User: The target is a DUF4258 domain-containing protein from the Pseudomonas syringae group.

Target sequence: MVSPIRIIGSIKSKEPLWTRQQLEDLVHVLAKDSSKVVFREHCLERLDERGVTAMEALRCLRRGSITKGPTYSKKHRNFEFRMSELPPRDIVCMVVAVNPSPEPGEIFAITVWEV

Starting minibinder sequence: MTKKEFEKAAKRSRKKLEKALKKYKVSFSIKPFPLEDIDESGVIVSIASPDGHLAMLEYDFEKKTFDLNLYNPKEMAEDITEEEAEEILDEYLN

Backbone model:
Amino acid sequence: MVSPIRIIGSIKSKEPLWTRQQLEDLVHVLAKDSSKVVFREHCLERLDERGVTAMEALRCLRRGSITKGPTYSKKHRNFEFRMSELPPRDIVCMVVAVNPSPEPGEIFAITVWEV
Amino acid sequence: MTKKEFEKAAKRSRKKLEKALKKYKVSFSIKPFPLEDIDESGVIVSIASPDGHLAMLEYDFEKKTFDLNLYNPKEMAEDITEEEAEEILDEYLN
């Protein structure tokens, strides 16, 4: 067996590579439409407990950077990562998940805190 | 990690990091971060100059490793040693 094209075309079980920058850019685009951001119930509780507004969380999703990860979850079929925004005062940090493929995705906000 | 162990690790880490960061003529803040819902504990260091934020350094109490994020130019290093973090900061801040 010597077909070089078959090696390239037959790697179907491998997922497309999504770079950190590609995922960050995707989150920035999706978060402009707040209806694409799904706050998990525990994340909503953390917003209240930790004094973070939904607007501050949305700003982190729109302007923030991935600071840890991404890691792919086969169970959830999504990428999970940490994002942070550098505001003038406190740093908002979030754990975020997104499935970039094949349909337009939603952002899942898993938890949030300030530093 | 228990609450008392966390507080002791945070105090020790804060003292060590304050001493190590003084040589870089920068503003910095060192804050412990909560561990309950992300199953992580450590300290986060925000490093800034009058012109803005320069870097964020995290130390994980259990892994005993650092994560370092630089903002201009933007670069990231995960799970690095103290020596690796110092090498990067020496080049970036000096």

Advisor: Every structure and every change in binding described here is a computed prediction, not a measurement.

User: What do P34→Y and D37→N do to the starting binder?

Advisor: They are predicted to be damaging, so the starting binder remains the template. Its P34 rests against target W113, while its loop residue D37 forms salt bridges with target R46 and R50 and a hydrogen bond to T111. Asparagine removes the charge facing those arginines, a plausible cost, but the design has no reliable pose, and the mutations cannot be judged separately.

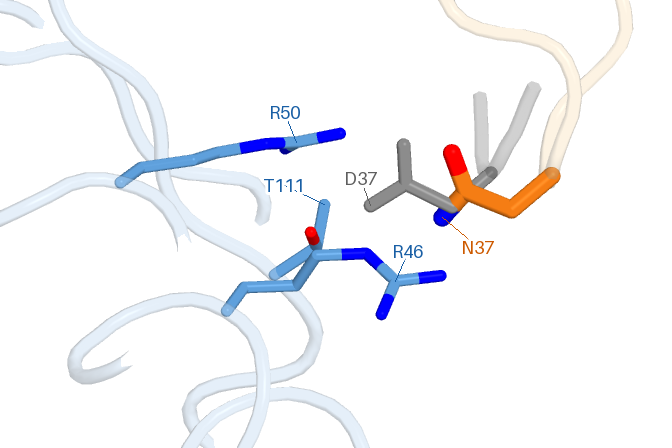
Binder D37→N overlaid on the template's pose, with the old side chain gray, the new one orange, and target R46, R50 and T111 blue. Throughout, dashed lines are the polar contacts of just the one model drawn; the discussion ignores those that don't recur across predictions.

User: How about K31→F with I44→Y?

Advisor: This pair is predicted to be damaging. In the template, binder K31 and I44 both touch target V115, and K31 also hydrogen-bonds to its backbone and pairs with target D90. The aromatic rings cannot be placed with confidence; lost polar contacts and crowding around V115 are both possible causes.

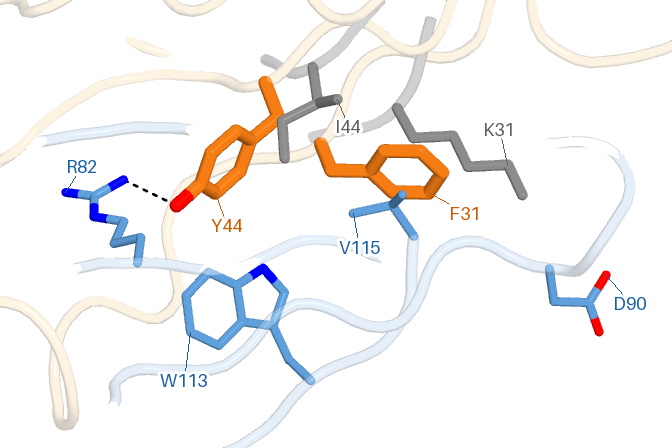
Binder I44→Y and K31→F with target R82, D90, W113 and V115.

User: What happens with D37→N, H53→Y, M56→K and N69→D?

Advisor: The prediction is severely damaging, with no dependable pose. Besides neutralizing binder D37, the design puts charges where binder M56 lies against target T67, S84 and I91, and where binder N69 hydrogen-bonds to the T67 backbone. Burying unpaired charges is generally costly. Binder H53, beside target L86, also grows, so the blame is hard to assign.

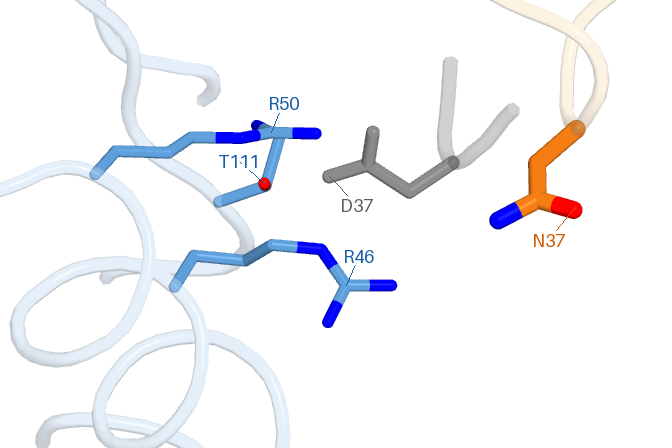
Binder D37→N overlaid on the template's pose, with target R46, R50 and T111.

User: And K31→S with K74→D?

Advisor: These are predicted to be strongly damaging, and the binder's placement becomes uncertain. Binder K74 forms a salt bridge with target E24, so aspartate could turn attraction into repulsion. Serine, short and neutral, cannot replace the salt bridge from binder K31 to target D90 either.

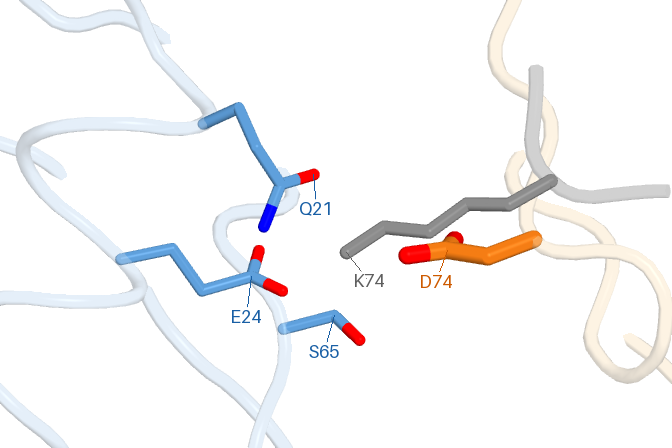
Binder K74→D with target Q21, E24 and S65.

User: What about D37→E, E40→Q, L54→S and E58→Q?

Advisor: The combination is predicted to be advantageous and becomes the template. Binder E37 keeps the links to target R46, R50 and T111 and adds a hydrogen bond to H42, perhaps through its longer reach. Binder Q40 and Q58 trade salt bridges with target R82 for hydrogen bonds, and Q58 also reaches the target's T67 backbone.

Binder S54 meets target P87, whereas leucine has no steady partner. Binder S46, A48 and Y71 gain contacts on the same P87–P88 loop, although binder H53 leaves target L86, among other losses. No single mutation can be credited.

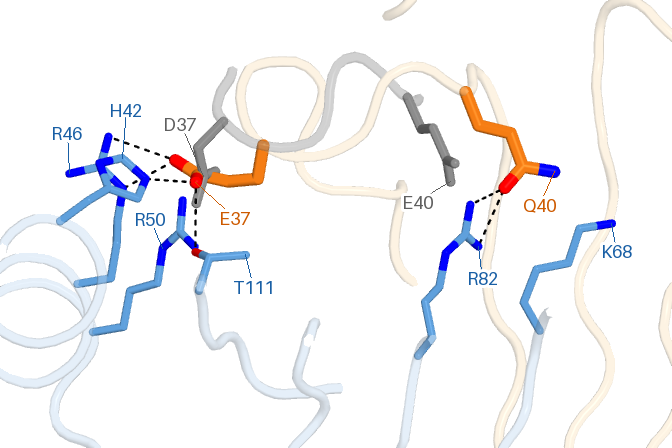
Binder D37→E and E40→Q with target H42, R46, R50, K68, R82 and T111.

User: On that template, what do I47→V and E78→K do?

Advisor: They are predicted to be highly damaging, leaving no trustworthy pose. Binder I47 only grazes target P87, and valine is a modest change. The likelier cause is the charge reversal at binder E78, which replaces the salt-bridge partner of target R20 with another positive group.

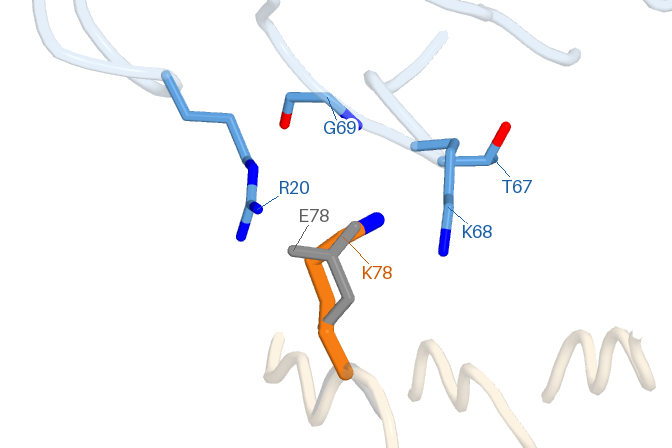
Binder E78→K overlaid on the template's pose, with target R20, T67, K68 and G69.

User: How does a design with E37→I, I38→L, I47→K and Y71→A fare?

Advisor: The set is predicted to be severely damaging, and the pose shifts. Binder I37 gives up the polar network around target R46 and R50 and leans on W113, which binder residue 38 no longer holds. Binder A71 keeps target L86 but loses P87, while binder K47 still only brushes P87. A new salt bridge from binder E36 to target R46 apparently cannot compensate.

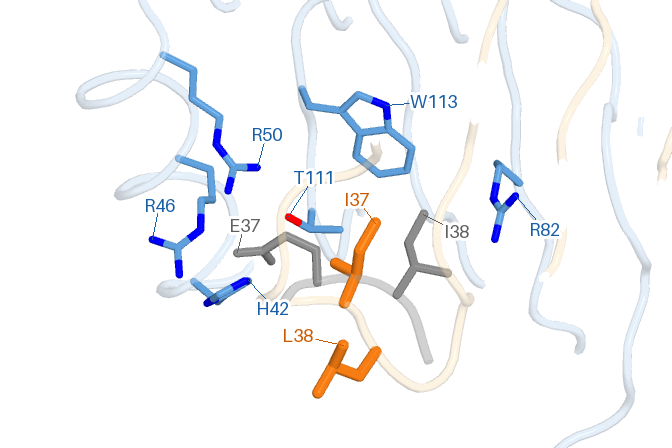
Binder E37→I and I38→L with target H42, R46, R50, R82, T111 and W113.

User: What follows from D67→G and N69→M?

Advisor: A strongly damaging effect is predicted, without a settled pose. Binder D67 lies against target K68 in a salt bridge, while binder N69 lightly touches target I66 and T67. Glycine removes that charge pairing and generally destabilizes strands, which may matter more than the methionine.

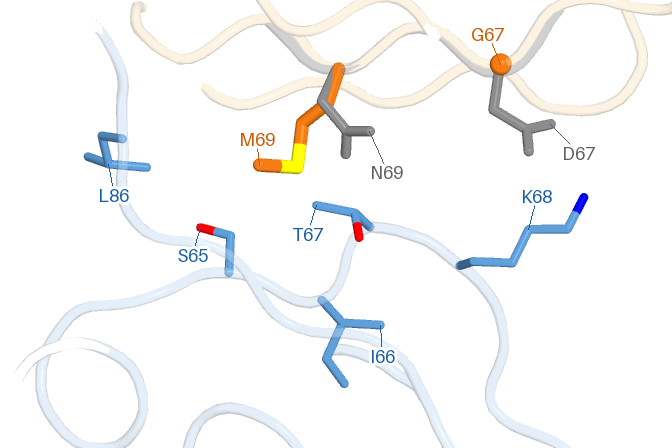
Binder N69→M and D67→G overlaid on the template's pose, with target S65, I66, T67, K68 and L86.

User: And I47→E with E78→L?

Advisor: This is also predicted to be very damaging, and the binder cannot be placed reliably. Leucine cannot keep the salt bridge between binder E78 and target R20, so losing the acid may hurt even without a charge reversal. However, a charge replacing binder I47, which scarcely meets the target, could also disturb the binder's own fold.

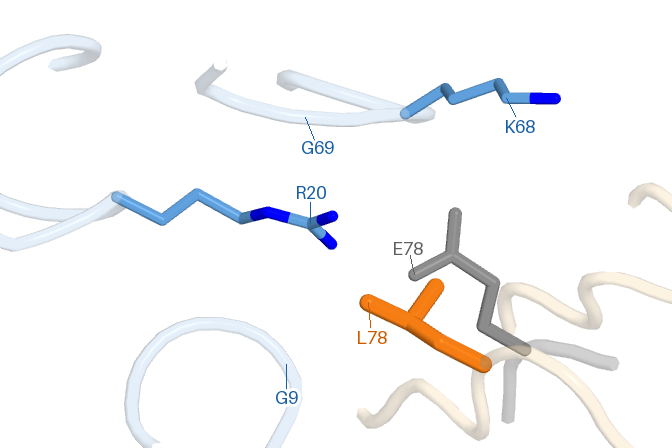
Binder E78→L with target G9, R20, K68 and G69.

User: What about K31→S, E37→D, I47→F and A48→E?

Advisor: Together they are predicted to be severely damaging, with no clear pose. Binder D37 is simply the starting residue, which already pairs with target R46 and R50. Suspicion therefore also falls on shortening binder K31 beside target V115, enlarging binder I47, and putting a charge where binder A48 meets the nonpolar ring of target P88.

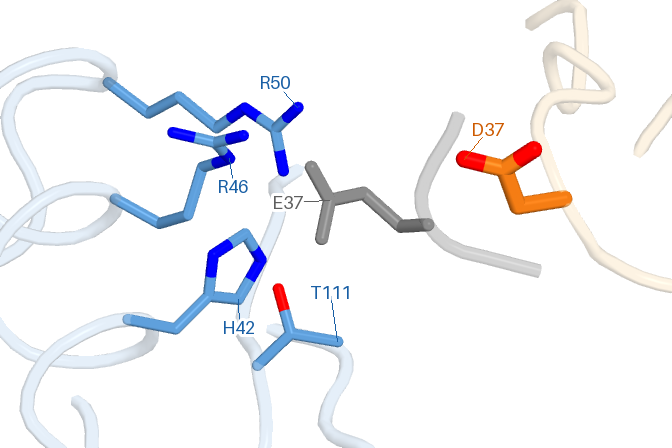
Binder E37→D overlaid on the template's pose, with target H42, R46, R50 and T111.

User: How do Q58→E and K74→D compare with the template?

Advisor: They are predicted to be highly damaging, and the pose is uncertain. Binder Q58, hydrogen-bonded to target R82 and the T67 backbone, reverts to its starting glutamate and loses its amide donor. K74→D again puts an acid where the binder faces target E24, consistent with repulsion, though its effect is not isolated.

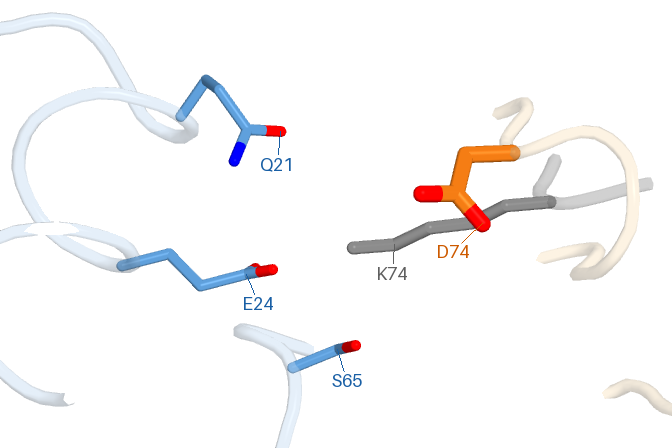
Binder K74→D with target Q21, E24 and S65.

User: What do E37→N and I47→F give?

Advisor: The pair is predicted to be damaging. Binder N37 has no steady partner, giving up target H42, R46, R50 and T111, while binder F47 skims target P87 much as isoleucine does. Binder E36 picks up target R46 and binder F33 meets target W113, possibly cushioning the loss of the E37 network.

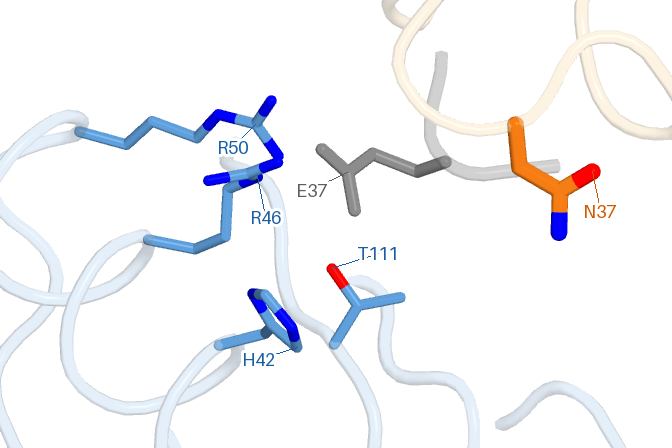
Binder E37→N with target H42, R46, R50 and T111.

User: And Q58→L with K74→Y?

Advisor: The predicted effect is strongly damaging. Binder L58 cannot make glutamine's hydrogen bonds to target T67 and R82, and hardly reaches the arginine. Binder Y74 finds target S65 and the I66 backbone but forfeits the salt bridge to E24. The new contacts seem a poor exchange for the old polar ones.

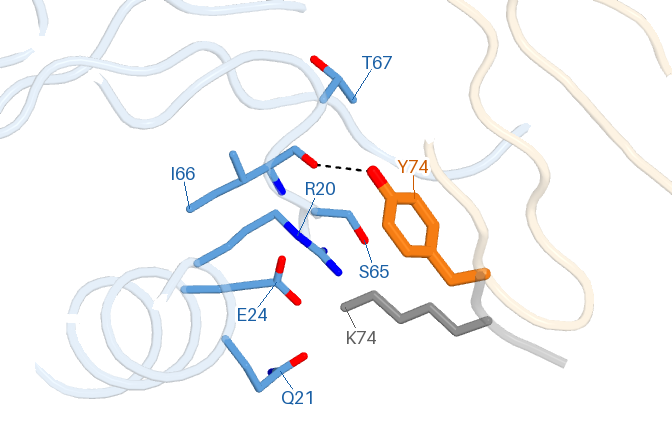
Binder K74→Y with target R20, Q21, E24, S65, I66 and T67.

User: What happens with V26→I and A48→V?

Advisor: These are predicted to be advantageous, and both pass into the template. Binder V48 covers target P87 as well as P88, where alanine reaches only P88; a slightly larger nonpolar group plausibly suits the proline rings. Binder M76 gains target K68, and binder E78 regains a hydrogen bond to the target's G69 backbone. Binder residue 26 has no steady target contact either way, though an indirect contribution is possible.

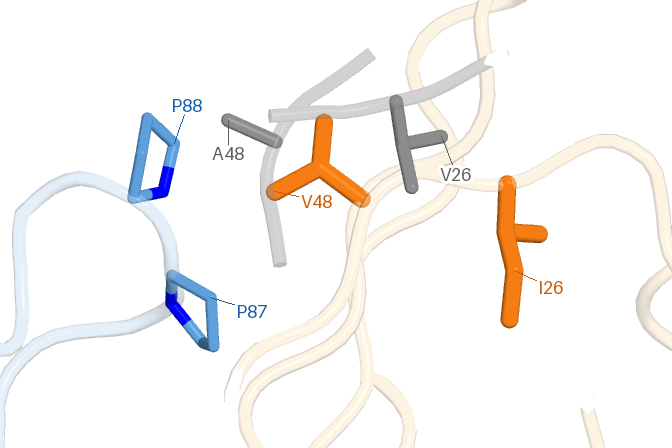
Binder A48→V and V26→I with target P87 and P88.

User: How about Q40→W and I88→Y?

Advisor: They are predicted to be tolerated, with essentially no change, so the template stays. Binder W40 lies against target R82 instead of hydrogen-bonding to it, perhaps an even trade, since aromatic rings pair well with arginine. Contacts around target W113 rearrange, and binder residue 88, on a helix, has no lasting target contact in either form.

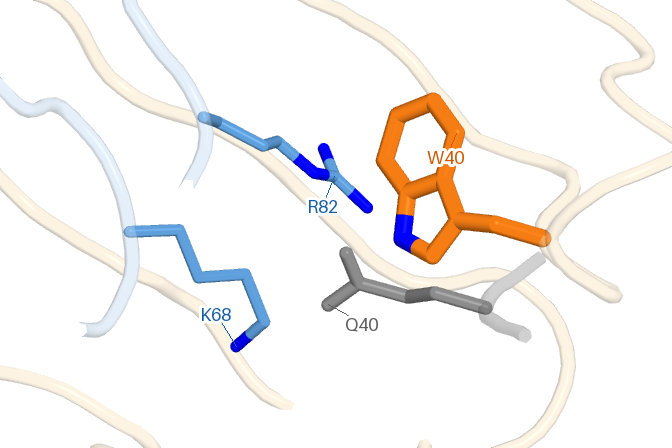
Binder Q40→W with target K68 and R82.

User: What do E37→N, I44→Y, V48→E and K74→D do together?

Advisor: They are predicted to be severely damaging, and no credible pose emerges. The binder loses the acid facing target R46 and R50, gains bulk beside V115, brings a charge to P87 and P88, and reverses the charge facing E24. Each substitution also appears in an earlier damaging design, so several may contribute.

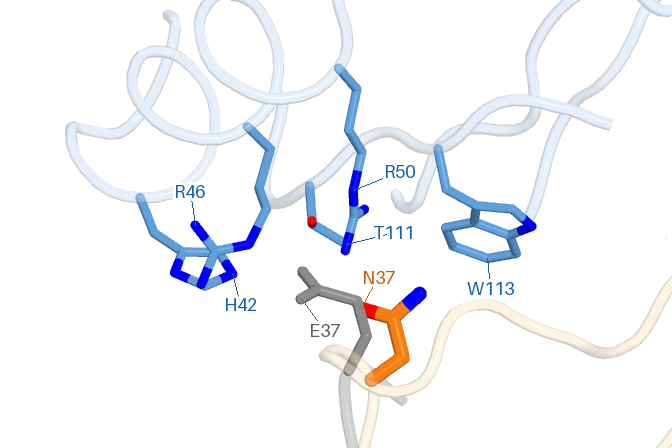
Binder E37→N overlaid on the template's pose, with target H42, R46, R50, T111 and W113.

User: And R14→K with P34→M?

Advisor: This pair is predicted to be advantageous and joins the template. Binder M34 gives up proline's contact with target W113 and only grazes R50. Instead, binder L35 meets W113, binder I38 moves from W113 to target V95, and binder I44 gains target C93, while binder E37 loses its hydrogen bond to target H42. Removing proline may let the strand settle differently, but similar shifts accompany Q40→W and I88→Y without benefit, so contacts do not fully explain the gain. Binder residue 14, on a helix, has no steady target partner before or after.

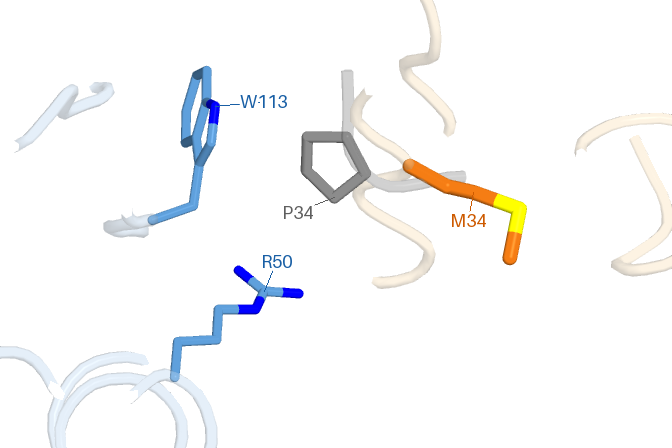
Binder P34→M with target R50 and W113.

User: What about E37→Q and S54→W?

Advisor: A strongly damaging result is predicted. Binder Q37 has glutamate's length without its charge, and merely touches target H42, losing R46, R50 and T111. Binder W54 extends from target P87 to P88, while binder M56 loses P87. The missing salt bridges are the likelier cause, although tryptophan's bulk may contribute.

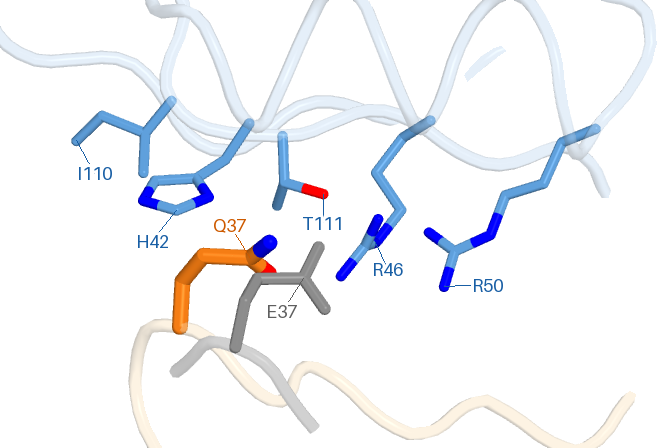
Binder E37→Q with target H42, R46, R50, I110 and T111.

User: Which design is best overall, and what does this target want from a binder?

Advisor: The best carries R14→K, V26→I, P34→M, D37→E, E40→Q, A48→V, L54→S and E58→Q. Together these are predicted to be highly advantageous over the start, with a confidently modelled interface.

Final sequence: MTKKEFEKAAKRSKKKLEKALKKYKISFSIKPFMLEEIDQSGVIVSIVSPDGHSAMLQYDFEKKTFDLNLYNPKEMAEDITEEEAEEILDEYLN

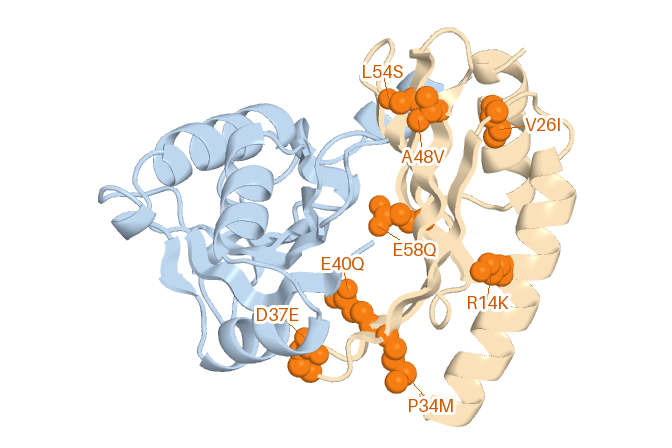
The whole final complex, with the target pale blue, the binder pale orange, and side chains that differ from the start as orange spheres.

The predictions favor matched charges: an acid at binder position 37, glutamate in the best design, for target R46 and R50; binder E78 for target R20; binder D67 for target K68; and binder K74 for target E24. Target R82 does not appear to need an acid, since binder Q40 and Q58 serve it with hydrogen bonds, and position 40 also accepts tryptophan.

They also favor close packing on two patches. Binder S46, V48, S54, M56 and Y71 cover the target's L86–P88 loop, with a compact nonpolar residue at 48 and a small one at 54. Hydrophobic binder F33, L35, I38 and I44, together with K31, cover the patch formed by target C93, V95, W113 and V115.

Because the mutations come in groups, these preferences are inferences. The predictions disfavor designs that remove or reverse the charges at binder positions 37, 67, 74 and 78, add charge at 47, 48 or 56, or put aromatic rings at 31 and 44.